# A minibinder against a Chloroflexota acylphosphatase

Target: MTPNSELAAVRAVVQGRVQGVFFRASVCWRARELALSGYVRNLPGGEAVEVRAEGERNRLEQLVNYLHKGPPAARVKRVETDWSGHTGEYTGFNIRY

Starting binder: QEEDDDDDESAEGLMKFLKHMKKEGSYSEKKASRLVKELMKHKNFSRAEQRRVFRFLKRLYNQ

Backbone model:
Amino acid sequence: MTPNSELAAVRAVVQGRVQGVFFRASVCWRARELALSGYVRNLPGGEAVEVRAEGERNRLEQLVNYLHKGPPAARVKRVETDWSGHTGEYTGFNIRY
Amino acid sequence: QEEDDDDDESAEGLMKFLKHMKKEGSYSEKKASRLVKELMKHKNFSRAEQRRVFRFLKRLYNQ
């Protein structure tokens, strides 16, 4: 079987002042604009957000680049990414509470 | 006191967010309104706050 080389998945953990600043909303906005699927959620401890996204590799890279910036009230310290193969398990892109 | 509710944003914060996102992209008023409704569904905005946010959104897209 040939893997799907143009489609990918990424998991990103964004650390910093990223909760209570509309970070999840901004990620959802951008991911929907890029036609990506997945989710964004706050992680316990108040200093991190998890993003899981799937779609075209180029668009995923644009989303990851945005994660280093975030909305204006955010202060992103680091973004850790893990790339993997596309699974197709998500419908749309949503905020998870 | 629960951590998940620490992400509740004020109406002023939401309006600043909308101004920023409109400046940064080409999101339509319809798409922006839809996301705002989703966000307010999970927050305890007063009727006055909701009116202020939607009035601001209308002005933002009519300028």
């Amino acid at each position: 079987m040939t893997p799907n080389s143009e489609l990918a998945a990424v998991r990103a953990v964004v650390q910093g002042r990223v909760q209570g600043v509309f970070f999840r909303a901004s990620v959802c906005w951008r991911a929907r604009e890029l036609a990506l699927s997945g989710y964004v959620r706050n992680l316990p401890g108040g200093e991190a957000v998890e993003v899981r996204a799937e779609g075209e590799r180029n668009r995923l890279e644009q989303l990851v680049n945005y994660l280093h910036k975030g909305p204006p009230a955010a202060r992103v310290k680091r973004v850790e990414t893990d790339w993997s193969g596309h699974t197709g398990e998500y419908t749309g892109f949503n905020i998870r509470y | 006191q629960e951590e998940d509710d620490d992400d509740d944003e004020s109406a002023e914060g939401l309006m600043k967010f909308l101004k920023h996102m409109k400046k940064e992209g080409s999101y339509s008023e319809k798409k922006a309104s839809r996301l705002v409704k989703e966000l307010m569904k999970h927050k305890n905005f007063s009727r006055a706050e909701q009116r202020r946010v939607f009035r601001f959104l209308k002005r933002l897209y009519n300028q």

The site on the acylphosphatase runs from a loop carrying Gly20 and Phe22 into a helix bearing Ala25, Ser26, Trp29, Arg32 and Glu33, with Pro72 and Tyr97 at the margins. The 63-residue binder meets it mainly through its second and third helices. All structures and outcomes here are computed, not measured. Each mutant is built on the incumbent, the best design so far, and compared with it.

## The helical face and its flanks

The first mutant combines Phe17Tyr, Ala32His and Glu38Arg. Binder Phe17 lies across target Phe22, Ala25, Ser26 and Trp29, binder Ala32 touches Trp29, and binder Glu38 pairs with target Arg32. Carrying these swaps, the design is predicted to be a weaker binder, and they are dropped. No reliable pose emerges. Facing one arginine with another is a plausible cost, though any of the swaps could be responsible.

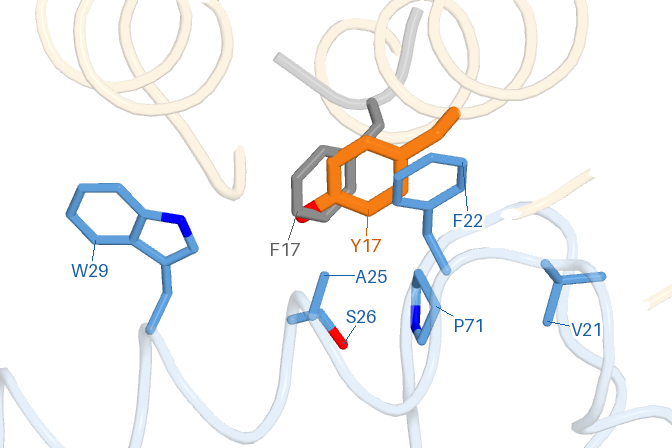
Phe17Tyr beside target Phe22, Ala25, Ser26 and Trp29, with the old side chain gray, the new one orange and target residues blue. The close-ups each come from a single predicted structure, whose polar contacts are dashed; the text follows the consensus of the predictions, so the two can differ.

Next come Phe17Ala, Tyr27Ile and Leu39Ile. Besides the Phe17 patch, these involve binder Tyr27, against target Trp29 and Glu33, and binder Leu39, against target Ala25. The predicted outcome is a decline, so the incumbent stays. The complex cannot be modelled with confidence, perhaps because two aromatic rings leave the interface at once.

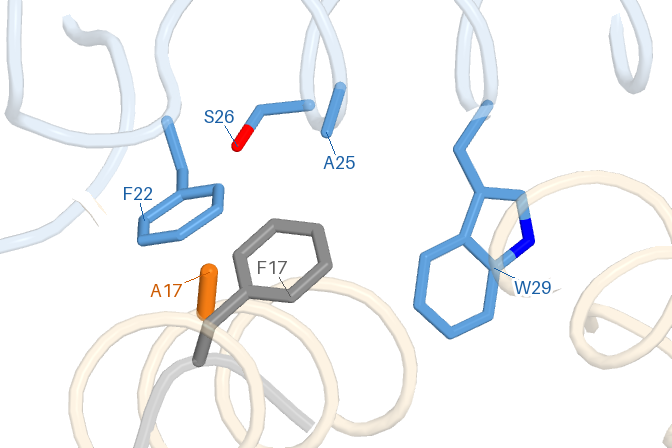
Phe17Ala with target Phe22, Ala25, Ser26 and Trp29.

Consider Glu9Ser, in a binder loop where the glutamate rests on target Phe22. It makes little difference to predicted binding and is not kept. The serine has no lasting contact, but binder Asp8 moves onto Phe22 and may compensate.

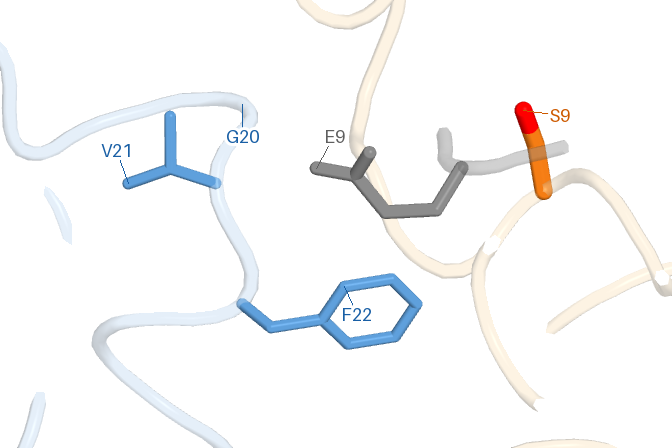
Glu9Ser near target Gly20, Val21 and Phe22.

Glu9Gln, His20Leu and Tyr27Leu alter the binder's contacts with target Phe22, Pro72 and the Trp29/Glu33 pair, respectively. This mutant is predicted to bind more weakly and is set aside. With no dependable pose, the cause stays open.

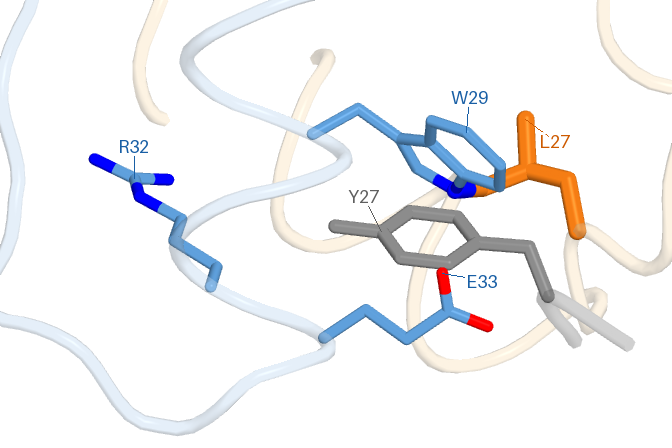
Tyr27Leu with target Trp29, Arg32 and Glu33.

## Around target Trp29

A single swap is made in the third helix, Leu35Phe, where the leucine touches only target Trp29. The predicted outcome is a large improvement, and this becomes the incumbent. The phenylalanine reaches target Ala25, Cys28, Trp29 and Arg32, so its broad ring likely fills space that leucine left open. Binder Met21 also gains target Arg30, and binder Ser26 hydrogen-bonds to target Glu33.

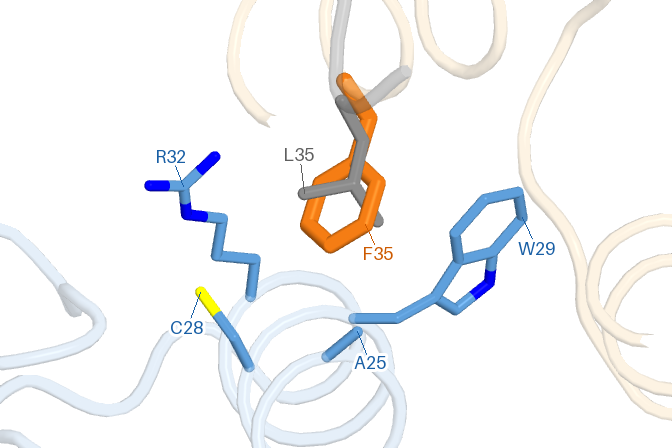
Leu35Phe among target Ala25, Cys28, Trp29 and Arg32.

Take Leu14Met with Ala32Trp, at binder positions touching target Phe22 and Trp29, respectively. The pair greatly hurts predicted binding and is discarded. Both new residues keep those partners, but binder Phe17 and Leu18 lose Trp29, and binder Met21 loses target Arg30. A bulky tryptophan may pry the helices from the target, although its effect is not separated from the methionine's.

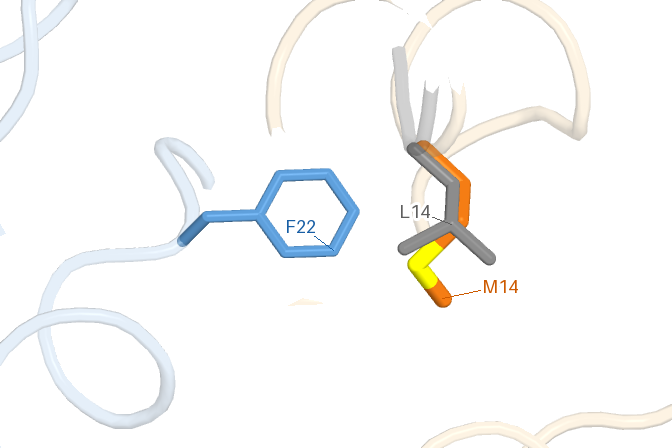
Leu14Met against target Phe22.

Met21Leu replaces a second-helix residue spanning target Ser26, Trp29 and Arg30. With it, the design is expected to be a much weaker binder, so methionine stays. Leucine retains only Trp29, binder Phe17 and Leu18 slip off that ring, and binder Ser26 loses a hydrogen bond to target Glu33. In this arrangement, the shorter, branched side chain apparently cannot match methionine's reach.

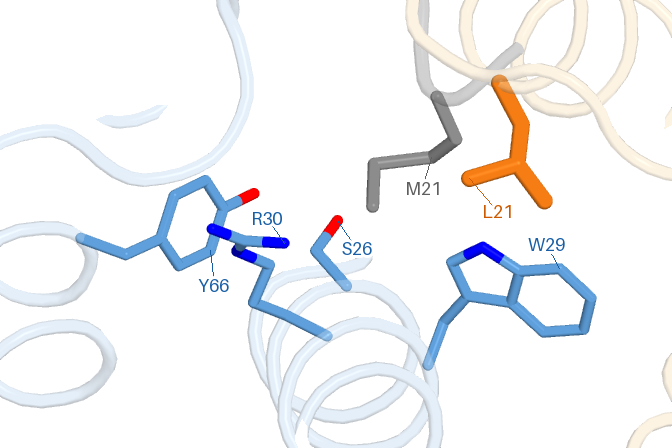
Met21Leu with target Ser26, Trp29, Arg30 and Tyr66.

Three swaps follow: Gly13Arg, Ala32Val and Phe45Tyr. Binder Gly13 grazes target Phe22, Ala32 sits on target Trp29, and Phe45 has no regular partner. The predicted outcome is a steep decline, and none is retained. No credible pose is found; a long arginine in place of glycine might crowd Phe22.

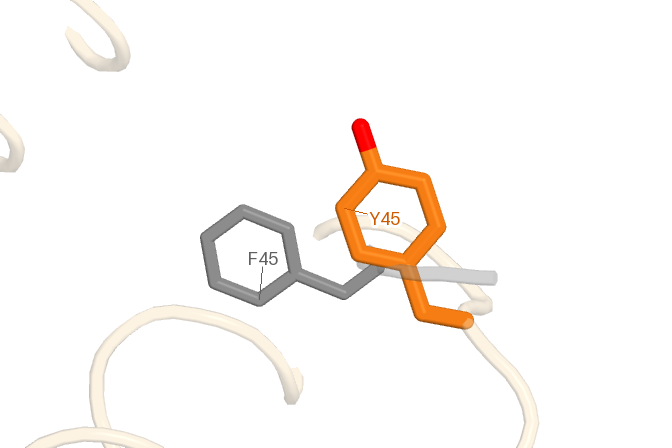
Phe45Tyr, with the mutant laid onto the earlier design's pose and no target residue close enough to draw.

Now consider Glu24Gln, Gly25Asp and Tyr27Lys, around the turn after the second helix. Binder Glu24 forms a salt bridge with target Arg30, and Gly25 brushes target Arg30 and Glu33. Binder Tyr27 lies against target Trp29 and Glu33 and hydrogen-bonds to the Trp29 backbone. The set hurts predicted binding, leaving the incumbent in place. The glutamine and lysine make no stable contacts. The aspartate takes over the Arg30 bridge and hydrogen-bonds to Trp29, but sits near the negative Glu33, and that repulsion may add to the losses.

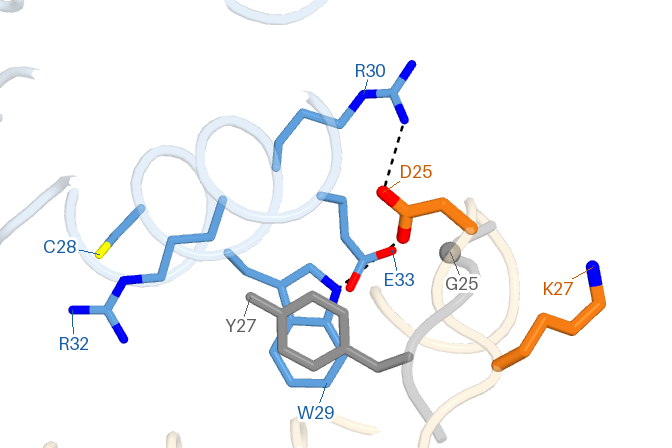
Tyr27Lys and Gly25Asp near target Trp29, Arg30, Arg32 and Glu33.

## The second helix and nearby loops

His20Trp, Ala32Val and Asn44Lys come together. Binder His20 touches target Pro72, Ala32 touches target Trp29, and Asn44 has no consistent contact. This mutant is predicted to be a stronger binder and takes over as incumbent. The tryptophan spreads across target Ser26, Tyr66, Pro71 and Pro72, valine stays on Trp29, and lysine remains free. Aromatic rings pack well against prolines, making the tryptophan a likely but unproven contributor.

The surroundings shift too. Binder Asp7 pairs with target Arg24, and binder Lys31 reaches target Trp29 as Phe17 and Leu18 leave it, so losing those two contacts need not be costly. Binder Met21 lets go of target Ser26.

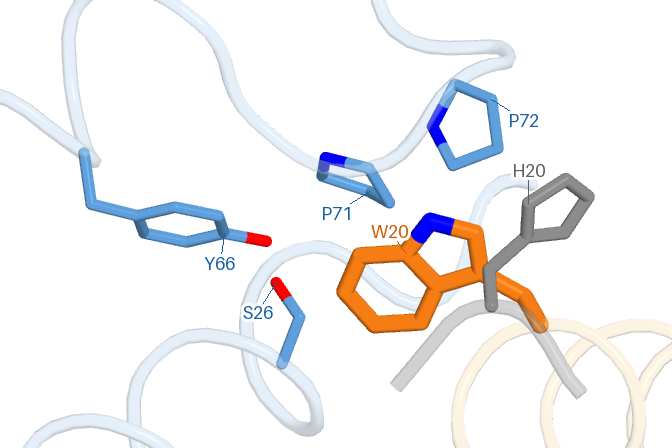
His20Trp with target Ser26, Tyr66, Pro71 and Pro72.

The next swaps are Met21Leu, Tyr27Lys and Arg47Lys. Binder Met21 now touches only target Trp29, Tyr27 meets target Trp29 and Glu33, and Arg47 has no steady partner. The predicted outcome is essentially no change, and the incumbent stands. Leucine holds Trp29, neither lysine engages, and binder Ser26 settles onto Trp29. Leucine may be tolerated now because methionine's wider contacts are already gone.

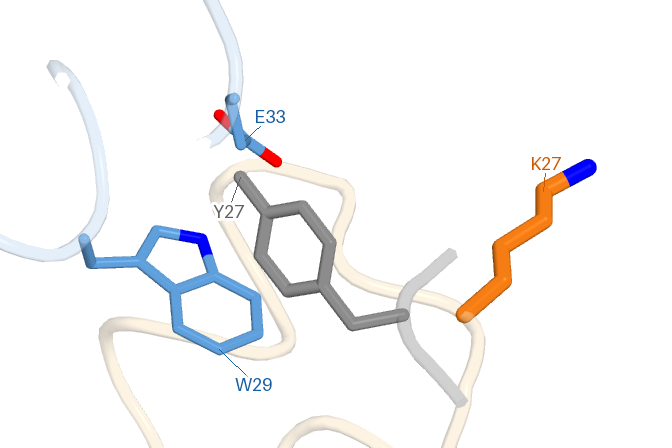
Tyr27Lys beside target Trp29 and Glu33.

Take Phe17Met alone, where the ring covers target Phe22, Ala25 and Ser26. It hurts predicted binding and is not adopted. Methionine keeps Phe22 and Ala25 but misses Ser26, and the bridge from binder Asp7 to target Arg24 disappears. A flat, rigid ring seems to cover this patch better than a flexible chain.

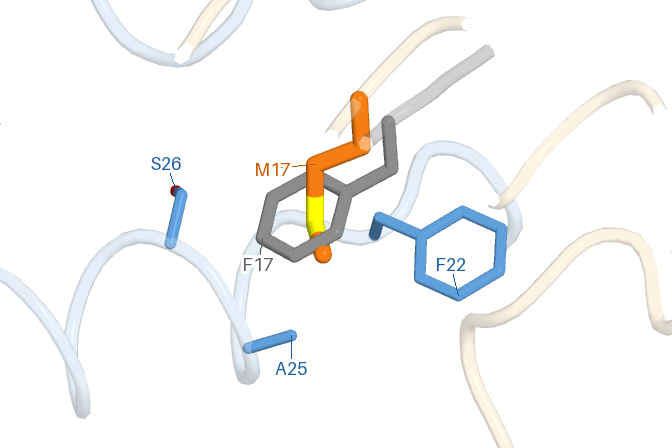
Phe17Met with target Phe22, Ala25 and Ser26.

Met21Leu is then paired with Phe45Tyr; the methionine rests on target Trp29, while the phenylalanine has no persistent contact. Carrying both, the design is predicted to bind more strongly, and it becomes the incumbent. Leucine stays on Trp29 and tyrosine just grazes target Phe22. These contacts do little to explain the gain.

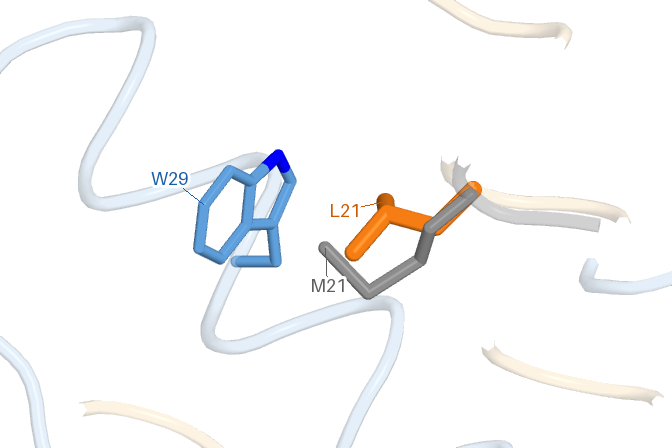
Met21Leu against target Trp29.

## Toward the target's Gln19–Phe22 loop

Two swaps are made in the first helix, Asp4Ser and Asp7Trp. Binder Asp4 has no regular partner, and Asp7 now only skims target Gly20, Val21 and Phe22. Predicted binding is about unchanged, so neither is kept. Serine stays unengaged, and tryptophan lands on target Tyr97, a contact that seems to bring no net benefit.

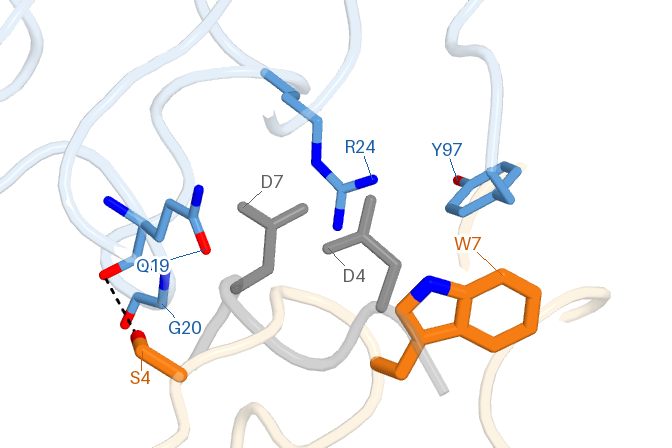
Asp7Trp and Asp4Ser with target Gln19, Gly20, Arg24 and Tyr97, the old binder laid onto the new pose.

Consider Leu14Tyr, Phe17Arg and Lys44Phe. Binder Leu14 and Phe17 both press on target Phe22, with Phe17 also covering Ala25 and Ser26, while Lys44 is free. The combination badly hurts predicted binding and is dropped. No trustworthy pose results. Placing arginine's charge on a largely nonpolar patch is a likely cost, though it is not tested alone.

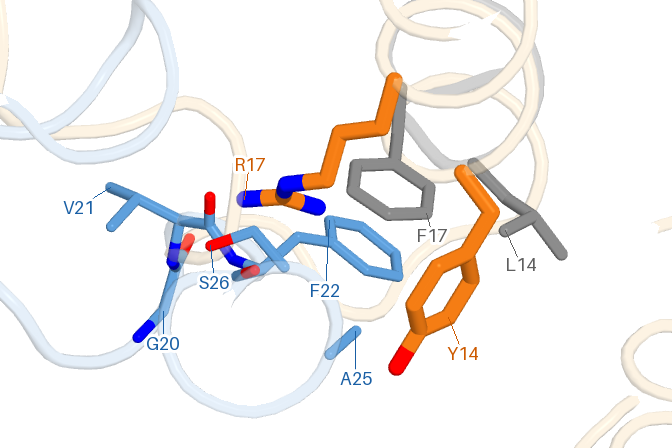
Phe17Arg and Leu14Tyr near target Phe22, Ala25 and Ser26, with the mutant laid onto the earlier design's pose.

Glu2Pro, Asp5Asn and Ser10Asn replace binder residues that lack steady target contacts. With them, the design is expected to be a stronger binder, and it is the new incumbent. Binder Asn5 packs against and hydrogen-bonds to target Gln19, Asn10 brushes target Phe22, and Pro2 stays clear. Binder Glu9 now lies on target Gly20 and Phe22, hydrogen-bonding to the Phe22 backbone. Together the swaps may seat this acidic stretch better along the loop.

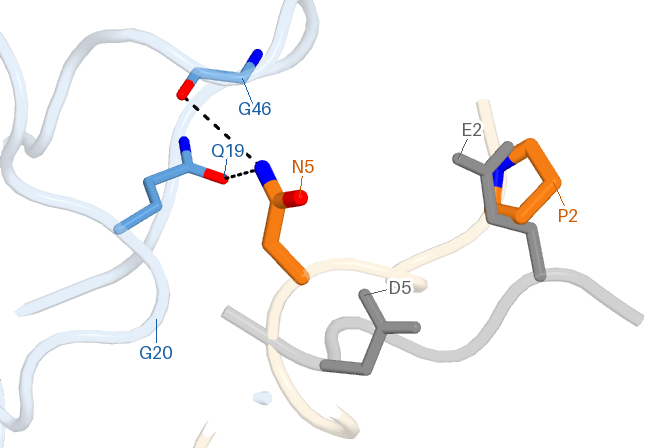
Asp5Asn and Glu2Pro near target Gln19, Gly20 and Gly46.

A swap is made at a binder loop residue with no settled partner, Lys43Arg. The predicted outcome is no real change, and lysine stays. Arginine keeps the same charge and likewise finds no partner.

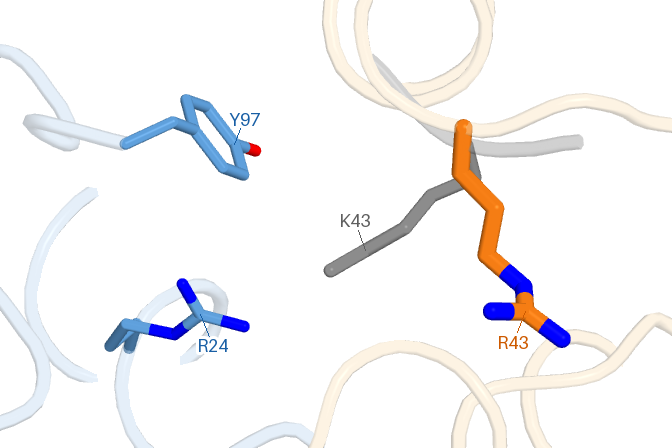
Lys43Arg with target Arg24 and Tyr97.

## The whole interface

The best design carries Glu2Pro, Asp5Asn, Ser10Asn, His20Trp, Met21Leu, Ala32Val, Leu35Phe, Asn44Lys and Phe45Tyr. It is predicted to bind far better than the start, with a confidently modelled interface.

Final binder: QPEDNDDDENAEGLMKFLKWLKKEGSYSEKKVSRFVKELMKHKKYSRAEQRRVFRFLKRLYNQ

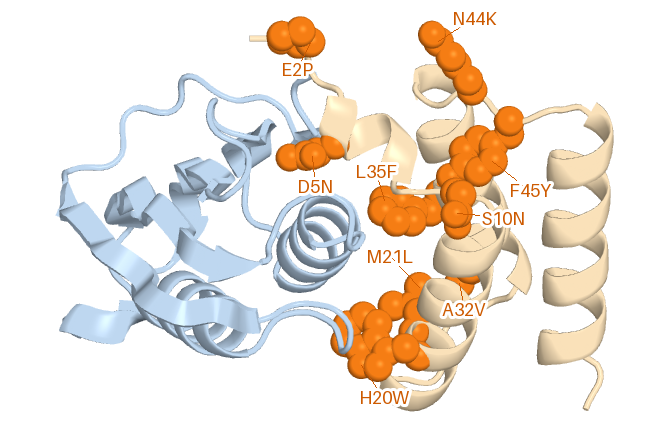
The final complex, with the target pale blue, the binder pale orange and side chains that differ from the start as orange spheres.

The predictions favor aromatic rings at three binder positions. Phe35 covers target Ala25, Cys28 and Trp29, and Phe17 covers target Phe22, Ala25 and Ser26; both are supported by single swaps. Trp20, against target Tyr66, Pro71 and Pro72, is favored only as part of a group.

Around these, the models place binder Leu21, Tyr27, Lys31 and Val32 on target Trp29, with Leu14 on target Phe22 and Leu39 on target Ala25. Polar residues suit the rim: binder Asn5 meets target Gln19, Asp6 and Glu9 pair with target Arg24, and Glu38 pairs with target Arg32.

The predictions argue against replacing binder Phe17, and against shortening Met21 while it still reaches target Ser26 and Arg30. More tentatively, they disfavor bulky residues at binder positions 13 and 32, and like charges facing target Arg32 or Glu33.